# Side-chain replacements in a minibinder against a bacterial CRM domain

The site considered here, on a bacterial CRM domain-containing protein, poses a problem of mixed chemistry. Across a loop, strands and a helix, hydrophobic side chains lie among polar groups and charges of both signs. A binder must fit this uneven surface and compensate for the water it strips from any polar group it covers.

Target sequence: MKNKLSNIKKKALRKKAYSLKPIVMIGQKGLTETVIAEIDSALNIHELIKIRIRGSDKDERIKQCSQIEQQLNADIVHQIGFITVLYRPAPS

The starting design is a helical minibinder of 89 residues: DPLDRFFRAYARYARRKLRREGIDVDAEEFERYNRRVMLREFRREHPELVEEYERRGDEEARERLFFAFFRFQLRNGERIAREYVRRLQ

Structure prediction before any mutation:
């Protein structure tokens, strides 16, 4: 069962993520199977990541982020412009 | 070092996977091995990115380095970790 992040936890994660650099990009082709696999792998390794979404309008970026949340069981910690911060801790 | 975060994260991740397979390795020794080998191979693959960052890293150079290193880690990390395990056996 997916646990929702508390606001206190989100705030702490935003602070930790501030200095991170994007390590995955969603390009003009959108959220392809390859990009989804890349994000999944990045979350498996790093748990807290920053991604850059290029070539999409605001509505499309919202849809892509929702798809990531649903398909990868990840939380959106922060989203500003073309940058999104994702969190998925490793199972204990 | 800006790549320390990647090495620590990867070592933790890889050790967790190995532990699920019944393979237990020393944390510090494993991280040192992976760091040394990954840096050596990454520098071989992307010498200009590493030199540019070390010499006069700005935000753009740092971002290019992180994108390239993440992809290198995805392509090579498991192989390097398995090489370490084989040398212990």
């Amino acid at each position: 069962m997916k646990n929702k992040l508390s606001n206190i936890k989100k705030k702490a994660l935003r602070k930790k993520a501030y200095s991170l650099k994007p390590i995955v990009m969603i390009g003009q082709k959108g959220l392809t199977e390859t990009v989804i696999a890349e994000i999944d792998s990045a979350l498996n390794i790093h748990e807290l990541i920053k991604i850059r979404i290029r070539g999409s309008d605001k509505d499309e970026r919202i849809k892509q982020c929702s798809q990531i949340e649903q398909q990868l069981n990840a939380d959106i910690v922060h989203q500003i412009g073309f940058i999104t911060v994702l969190y998925r801790p490793a199972p204990s | 070092d800006p790549l320390d975060r990647f090495f620590r994260a990867y070592a933790r991740y890889a050790r967790r996977k190995l532990r699920r397979e019944g393979i237990d390795v020393d944390a510090e020794e494993f991280e040192r091995y992976n760091r040394r080998v990954m840096l050596r191979e990454f520098r071989r693959e992307h010498p200009e990115l590493v030199e540019e960052y070390e010499r006069r890293g700005d935000e753009e150079a740092r971002e290019r380095l992180f994108f390239a290193f993440f992809r290198f880690q995805l392509r090579n990390g498991e192989r390097i970790a398995r090489e370490y395990v084989r040398r212990l056996q």

All structures and binding outcomes described here are computed rather than measured. Each mutant is made from the incumbent, the best design so far, and compared with it. Replacements are always in the binder, which faces the target with its first and fourth helices.

1. F66L replaces a phenylalanine in the fourth helix that rests against target Lys21. The mutant is predicted to bind better and becomes the incumbent. Leu66 keeps the lysine contact, while binder Arg71 gains a hydrogen bond to the backbone of target Ile23 and binder Phe67 leaves target Pro22. A smaller aliphatic side chain may let the helix settle more comfortably against the loop.

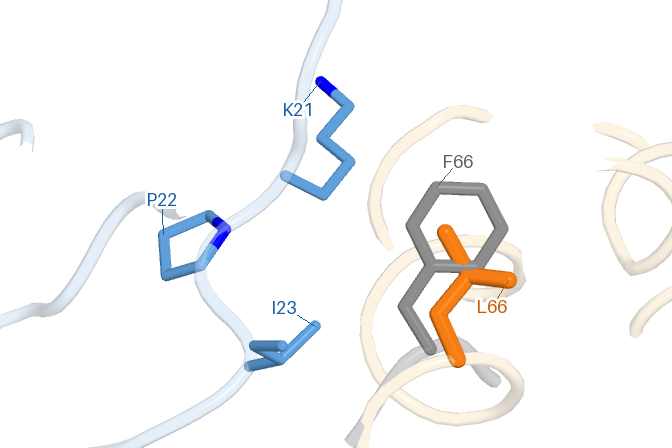
F66L is shown with the old side chain in gray, the new one in orange, and target Lys21, Pro22 and Ile23 in blue. Throughout, dashed lines are the polar contacts of just the one model drawn; the description keeps to bonds found in a majority of the models.

2. L74K alters a fourth-helix leucine that only grazes target Ser41 and Ile45. Predicted binding is far weaker than that of the incumbent, so leucine stays. Lys74 lies against Ser41, but binder Ala9 loses target Ile45 and binder Arg71 loses its backbone hydrogen bond. A charge here is probably costly to shield from water and may disturb the wider interface.

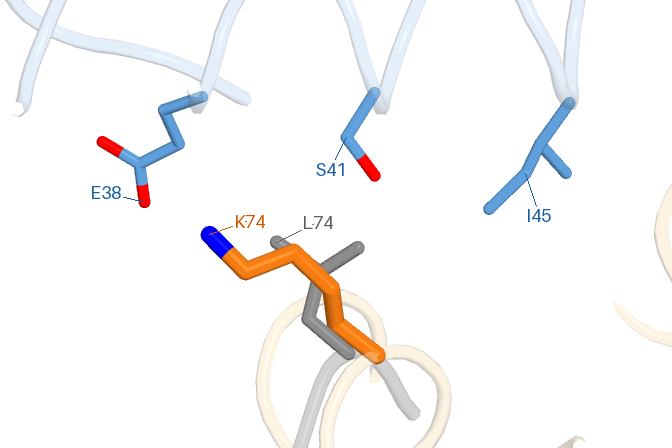
L74K is shown with target Glu38, Ser41 and Ile45.

3. E63M replaces a fourth-helix glutamate that forms a salt bridge with target Arg52. Computed binding holds steady, and the incumbent is retained. Met63 brushes target Pro22 and Arg52, while binder Phe67 and Leu74 gain contacts with target Pro22 and Ser41, respectively. Either the salt bridge contributes little or the added packing offsets its loss.

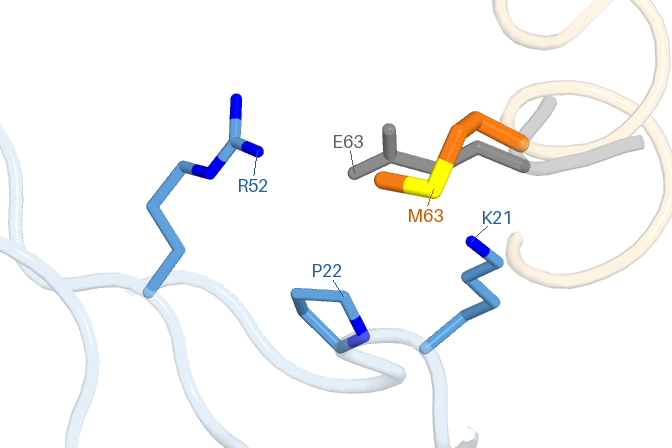
E63M is shown with target Lys21, Pro22 and Arg52.

4. Y13I changes a first-helix tyrosine that lies against target Asn44 and Ile45. The predictions suggest that this mutant binds far less strongly than the incumbent, and it is set aside. No reliable bound arrangement emerges, so its contacts cannot be described. The shorter, branched isoleucine plausibly fails to cover the surface reached by the aromatic ring.

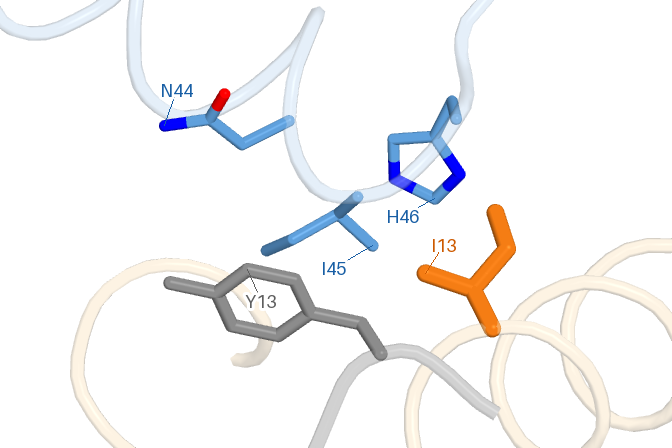
Y13I is shown with target Asn44, Ile45 and His46.

5. R62E reverses the charge of a fourth-helix arginine that has no persistent target contact in the incumbent. The mutant is predicted to bind better and is carried forward. Glu62 makes only glancing contact with target Lys21, but charges act at a distance. The arginine lies near that lysine in the starting model, so the replacement likely turns repulsion into attraction.

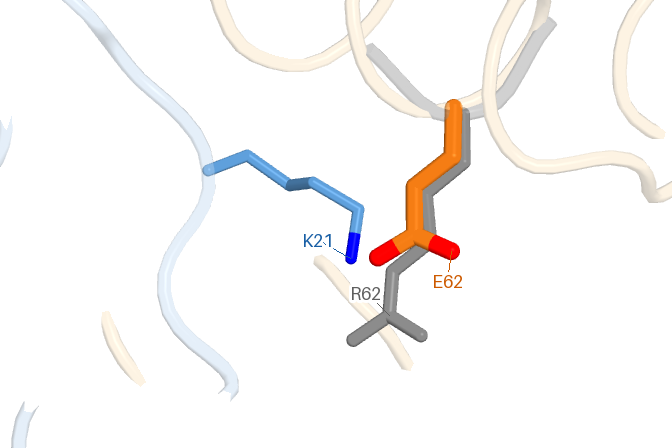
R62E is shown with target Lys21.

6. E59S/R71M alters two fourth-helix residues: Glu59 rests against target Lys21, while Arg71 bonds to the backbone of target Ile23 and pairs with target Glu38. Modelled binding is on par with that of the incumbent, and neither replacement is kept. Ser59 and Met71 scarcely reach those partners, and binder Phe67 loses target Val24. The original interactions appear dispensable together, perhaps because water competes well for exposed polar groups.

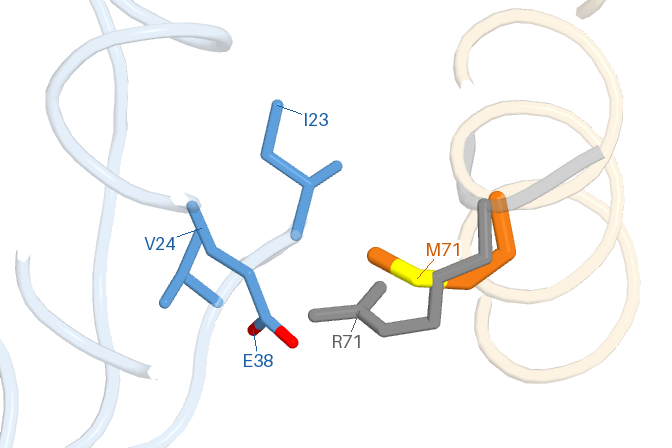
R71M is shown with target Ile23, Val24 and Glu38.

7. D1S/F6L replaces the terminal Asp1, which has no lasting target contact, and the first helix's Phe6, which touches target Ile23 and His46. Predicted binding improves, and the pair enters the incumbent. Ser1 remains free of the target, while Leu6 retains only Ile23. Binder Glu63, Phe67 and Phe70 gain packing against target Arg52, Pro22 and Val24, respectively, although binder Ala9 loses target Ile45 and binder Arg16 and Arg71 lose hydrogen bonds to the target backbone. The smaller leucine may let the fourth helix sit closer, but neither replacement can be credited alone.

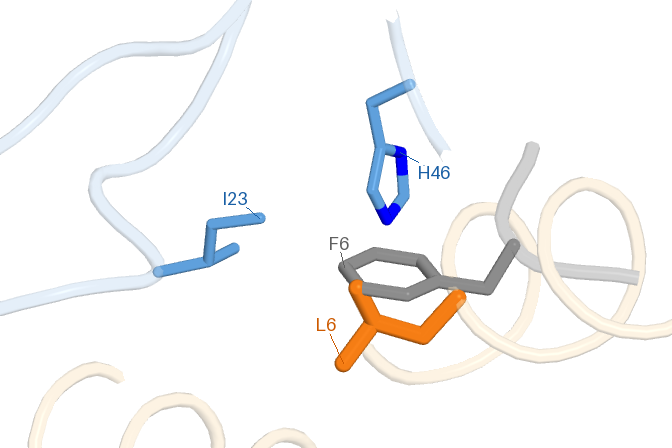
F6L is shown with target Ile23 and His46.

8. F67Q/F70N exchanges two fourth-helix rings for amides. Phe67 covers the target from Pro22 to Met25, and Phe70 meets target Ile23, Val24, Glu38, Ala42 and Ile45. In the predictions, the mutant seems to bind less strongly than the incumbent, which stands. Both new residues retain only Ile23, and binder Leu6 loses its contact with that residue. Reduced hydrophobic coverage is the likely cause, though each position's share is unknown.

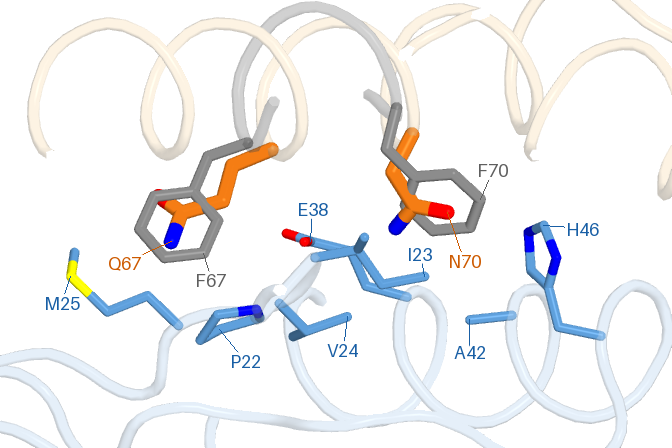
F67Q/F70N is shown with target Pro22, Ile23, Val24, Met25, Glu38, Ala42 and His46.

9. A9I/F67R enlarges the first helix's Ala9, which touches target His46, and substitutes arginine for the ring spanning target Pro22 to Met25. The mutant is predicted to bind far worse and is dropped. It cannot be placed on the target with confidence. Putting a charge on a hydrophobic patch is a plausible cause, but crowding by Ile9 cannot be excluded.

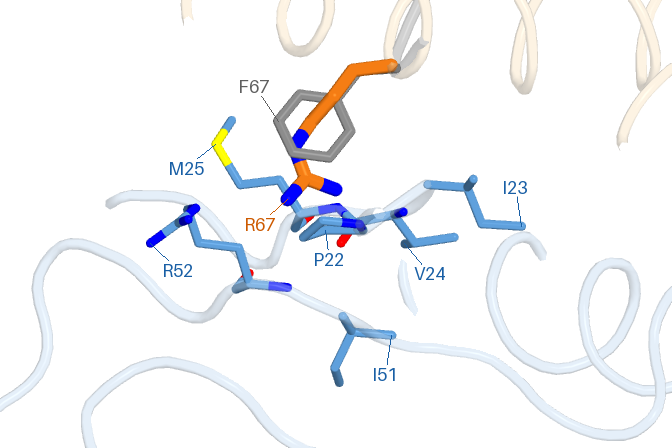
F67R is shown laid onto the earlier design's pose, with target Pro22, Ile23, Val24, Met25, Ile51 and Arg52.

10. L66Y places an aromatic ring where leucine meets target Lys21. Computed binding is weaker than that of the incumbent, so Leu66 remains. Tyr66 still contacts the lysine, and binder Glu62 now packs there too, but binder Glu63 and Phe70 lose packing against target Arg52 and Glu38, respectively. Together with the original phenylalanine, this suggests that a ring fits less well than leucine.

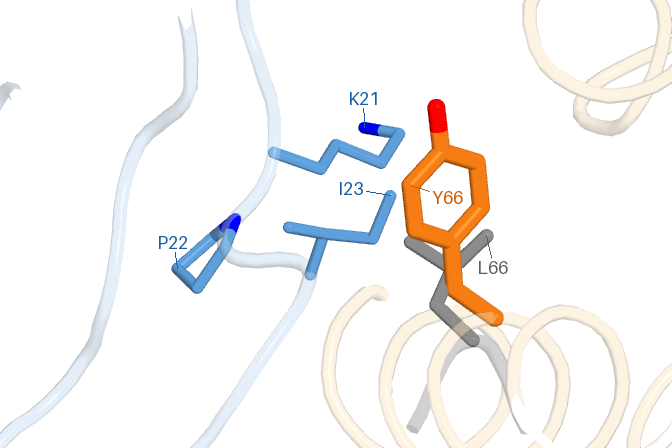
L66Y is shown with target Lys21, Pro22 and Ile23.

11. R5S shortens a first-helix arginine that leans on target Leu20. Predicted binding is essentially unchanged, and the replacement is not adopted. Ser5 gives up Leu20 and only skims target His46, which implies that the arginine's contact contributes little.

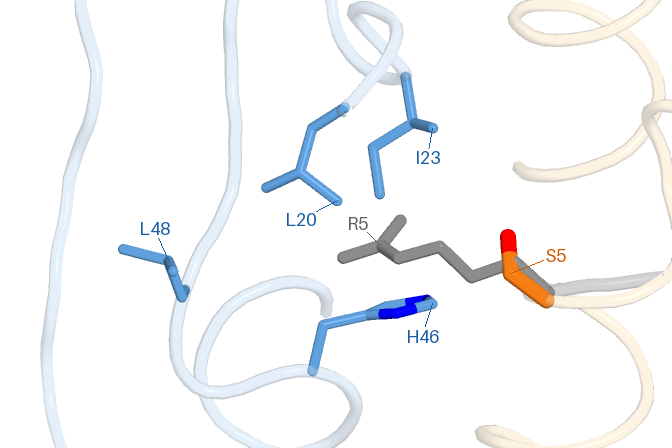
R5S is shown with target Leu20, Ile23, His46 and Leu48.

12. A9T introduces a branched, hydroxyl-bearing side chain where alanine touches target His46. The modelled mutant appears to bind about as strongly as the incumbent, which is retained. Thr9 reaches target Ile45 as well as His46, and binder Glu63 gains target Pro22. The extra packing may be offset by partial burial of the hydroxyl.

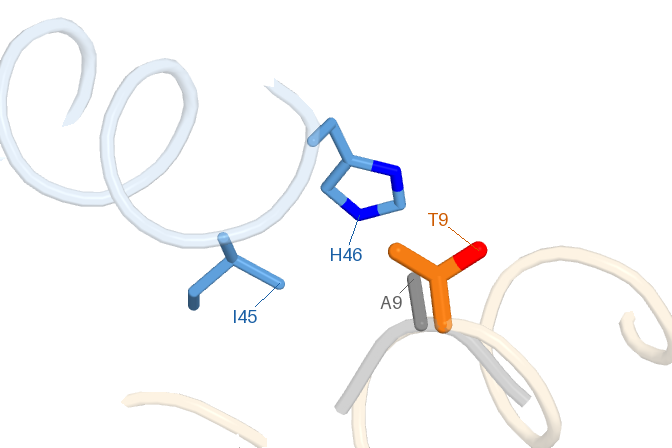
A9T is shown with target Ile45 and His46.

13. R5F exchanges the arginine beside target Leu20 for a hydrophobic ring. The mutant is expected to bind about as well, and Arg5 stays. Phe5 contacts target Ile23 and His46 instead. With arginine, serine and phenylalanine faring alike, this position seems peripheral to the interaction.

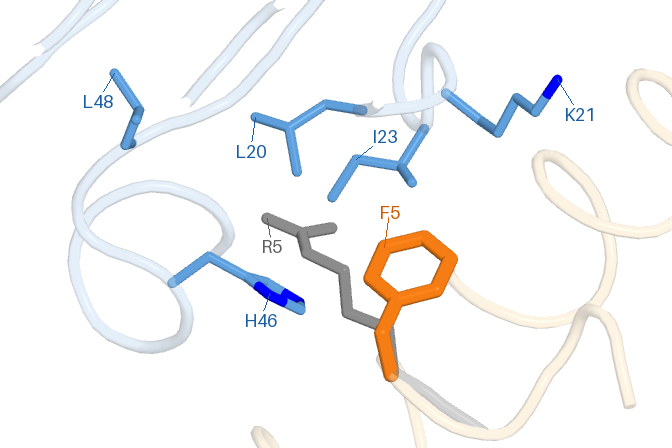
R5F is shown with target Leu20, Lys21, Ile23, His46 and Leu48.

14. L74F enlarges a leucine that, in the present incumbent, sits against target Glu38 and Ser41. Predicted binding is level with that of the incumbent, which stands. Phe74 keeps both contacts and adds target Ala37. Among the neighboring shifts, binder Phe70 trades target Ile45 for Ser41, and binder Arg71 trades packing for a salt bridge with Glu38. Set beside the lysine mutant, this suggests that nonpolar character matters more here than exact size.

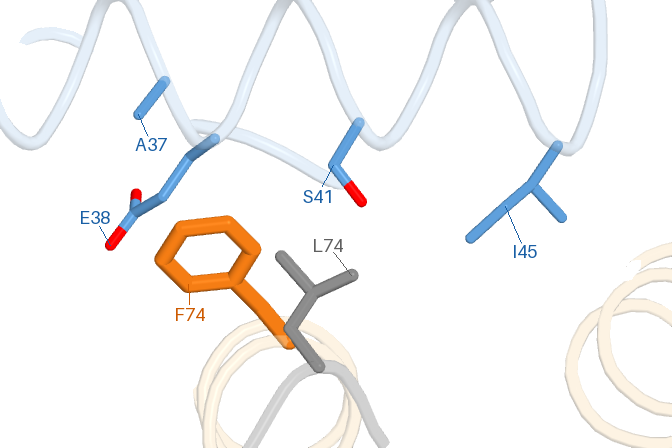
L74F is shown with target Ala37, Glu38, Ser41 and Ile45.

15. L66E puts a negative charge where leucine rests against target Lys21. Computed binding deteriorates sharply, and the mutant is discarded. Glu66 and binder Glu62 both lie against the lysine, but binder Leu6, Glu63 and Phe70 lose packing with target Ile23, Arg52 and Glu38, respectively. Position 66 probably meets the hydrocarbon stem of the lysine, where a carboxylate would shed water without gaining a salt bridge.

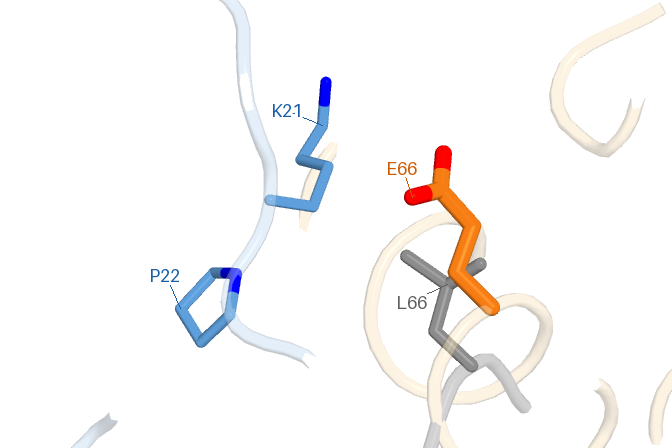
L66E is shown with target Lys21 and Pro22.

16. E63H/F70Y replaces the glutamate paired with target Arg52 and adds a hydroxyl to the ring lying among target Ile23, Val24, Glu38, Ala42 and Ile45. The predictions indicate far weaker binding than the incumbent's, and neither change is kept. His63 merely brushes target Lys21 and Pro22, while Tyr70 meets target Ile23, Ala42 and His46. Binder Leu6 and Phe67 also lose contacts. Since methionine is tolerated at position 63, a poorly accommodated hydroxyl is a reasonable suspect, although histidine may carry its own penalty.

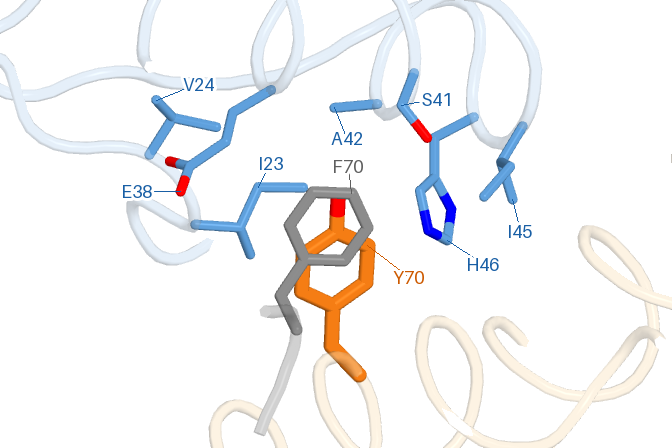
F70Y is shown with target Ile23, Val24, Glu38, Ser41, Ala42, Ile45 and His46.

17. F67W/R71H enlarges the ring over target Pro22 to Met25 and replaces the arginine resting on target Glu38. The mutant is predicted to bind far worse, leaving the incumbent in place. His71 forms a hydrogen bond to Glu38, but Trp67 holds only target Ile23 and Met25, and the losses elsewhere include the salt bridge from binder Glu62 to target Lys21. The bulkier indole may unseat the helix, though the two effects are not separated.

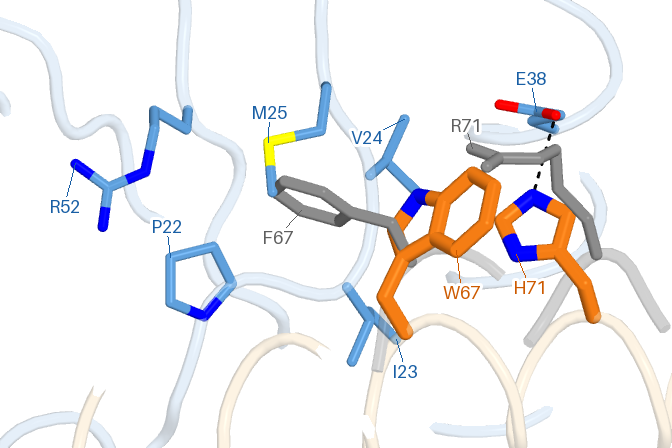
F67W/R71H is shown with target Pro22, Ile23, Val24, Met25, Glu38 and Arg52.

18. A9K places a long, charged side chain where alanine contacts target His46. Modelled binding is comparable to that of the incumbent, and alanine is retained. Lys9 keeps the same contact, presumably with its flexible chain carrying the charge toward water.

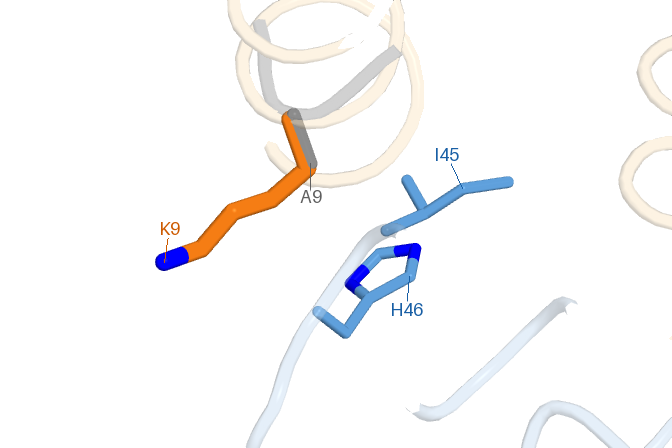
A9K is shown with target Ile45 and His46.

The best design overall carries D1S/F6L/R62E/F66L. It is predicted to bind far better than the starting design, and its interface is modelled with confidence.

Final sequence: SPLDRLFRAYARYARRKLRREGIDVDAEEFERYNRRVMLREFRREHPELVEEYERRGDEEAEERLLFAFFRFQLRNGERIAREYVRRLQ

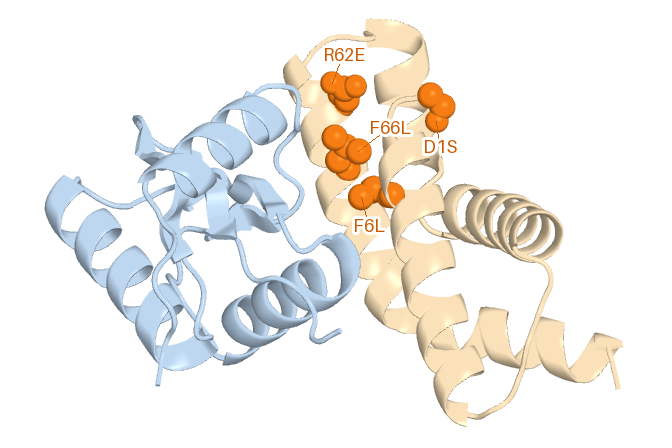
The final complex is shown with the target in pale blue, the binder in pale orange, and the side chains that differ from the start as orange spheres.

The predictions favor a closely fitted hydrophobic center. Binder Phe67 covers target Pro22 to Met25, and binder Phe70 spans from target Ile23 and Val24 to the helix bearing Ala42 and Ile45. From the binder's first helix, Leu6 meets target Ile23, Tyr10 meets target Ile45, and Tyr13 covers target Asn44 and Ile45. Around target Lys21, the preferred arrangement is leucine at binder position 66 for packing and glutamate at 62, which forms a salt bridge in the final model. Position 74 suits a nonpolar residue, either leucine or phenylalanine.

Binder positions 5, 9, 59, 63 and 71 each tolerate some change without predicted gain. The predictions disfavor a ring or an acid at 66, arginine at 62, lysine at 74 and isoleucine at 13. They also disfavor every mutant that alters Phe67 or Phe70, so both rings are best preserved, although that evidence comes entirely from paired replacements.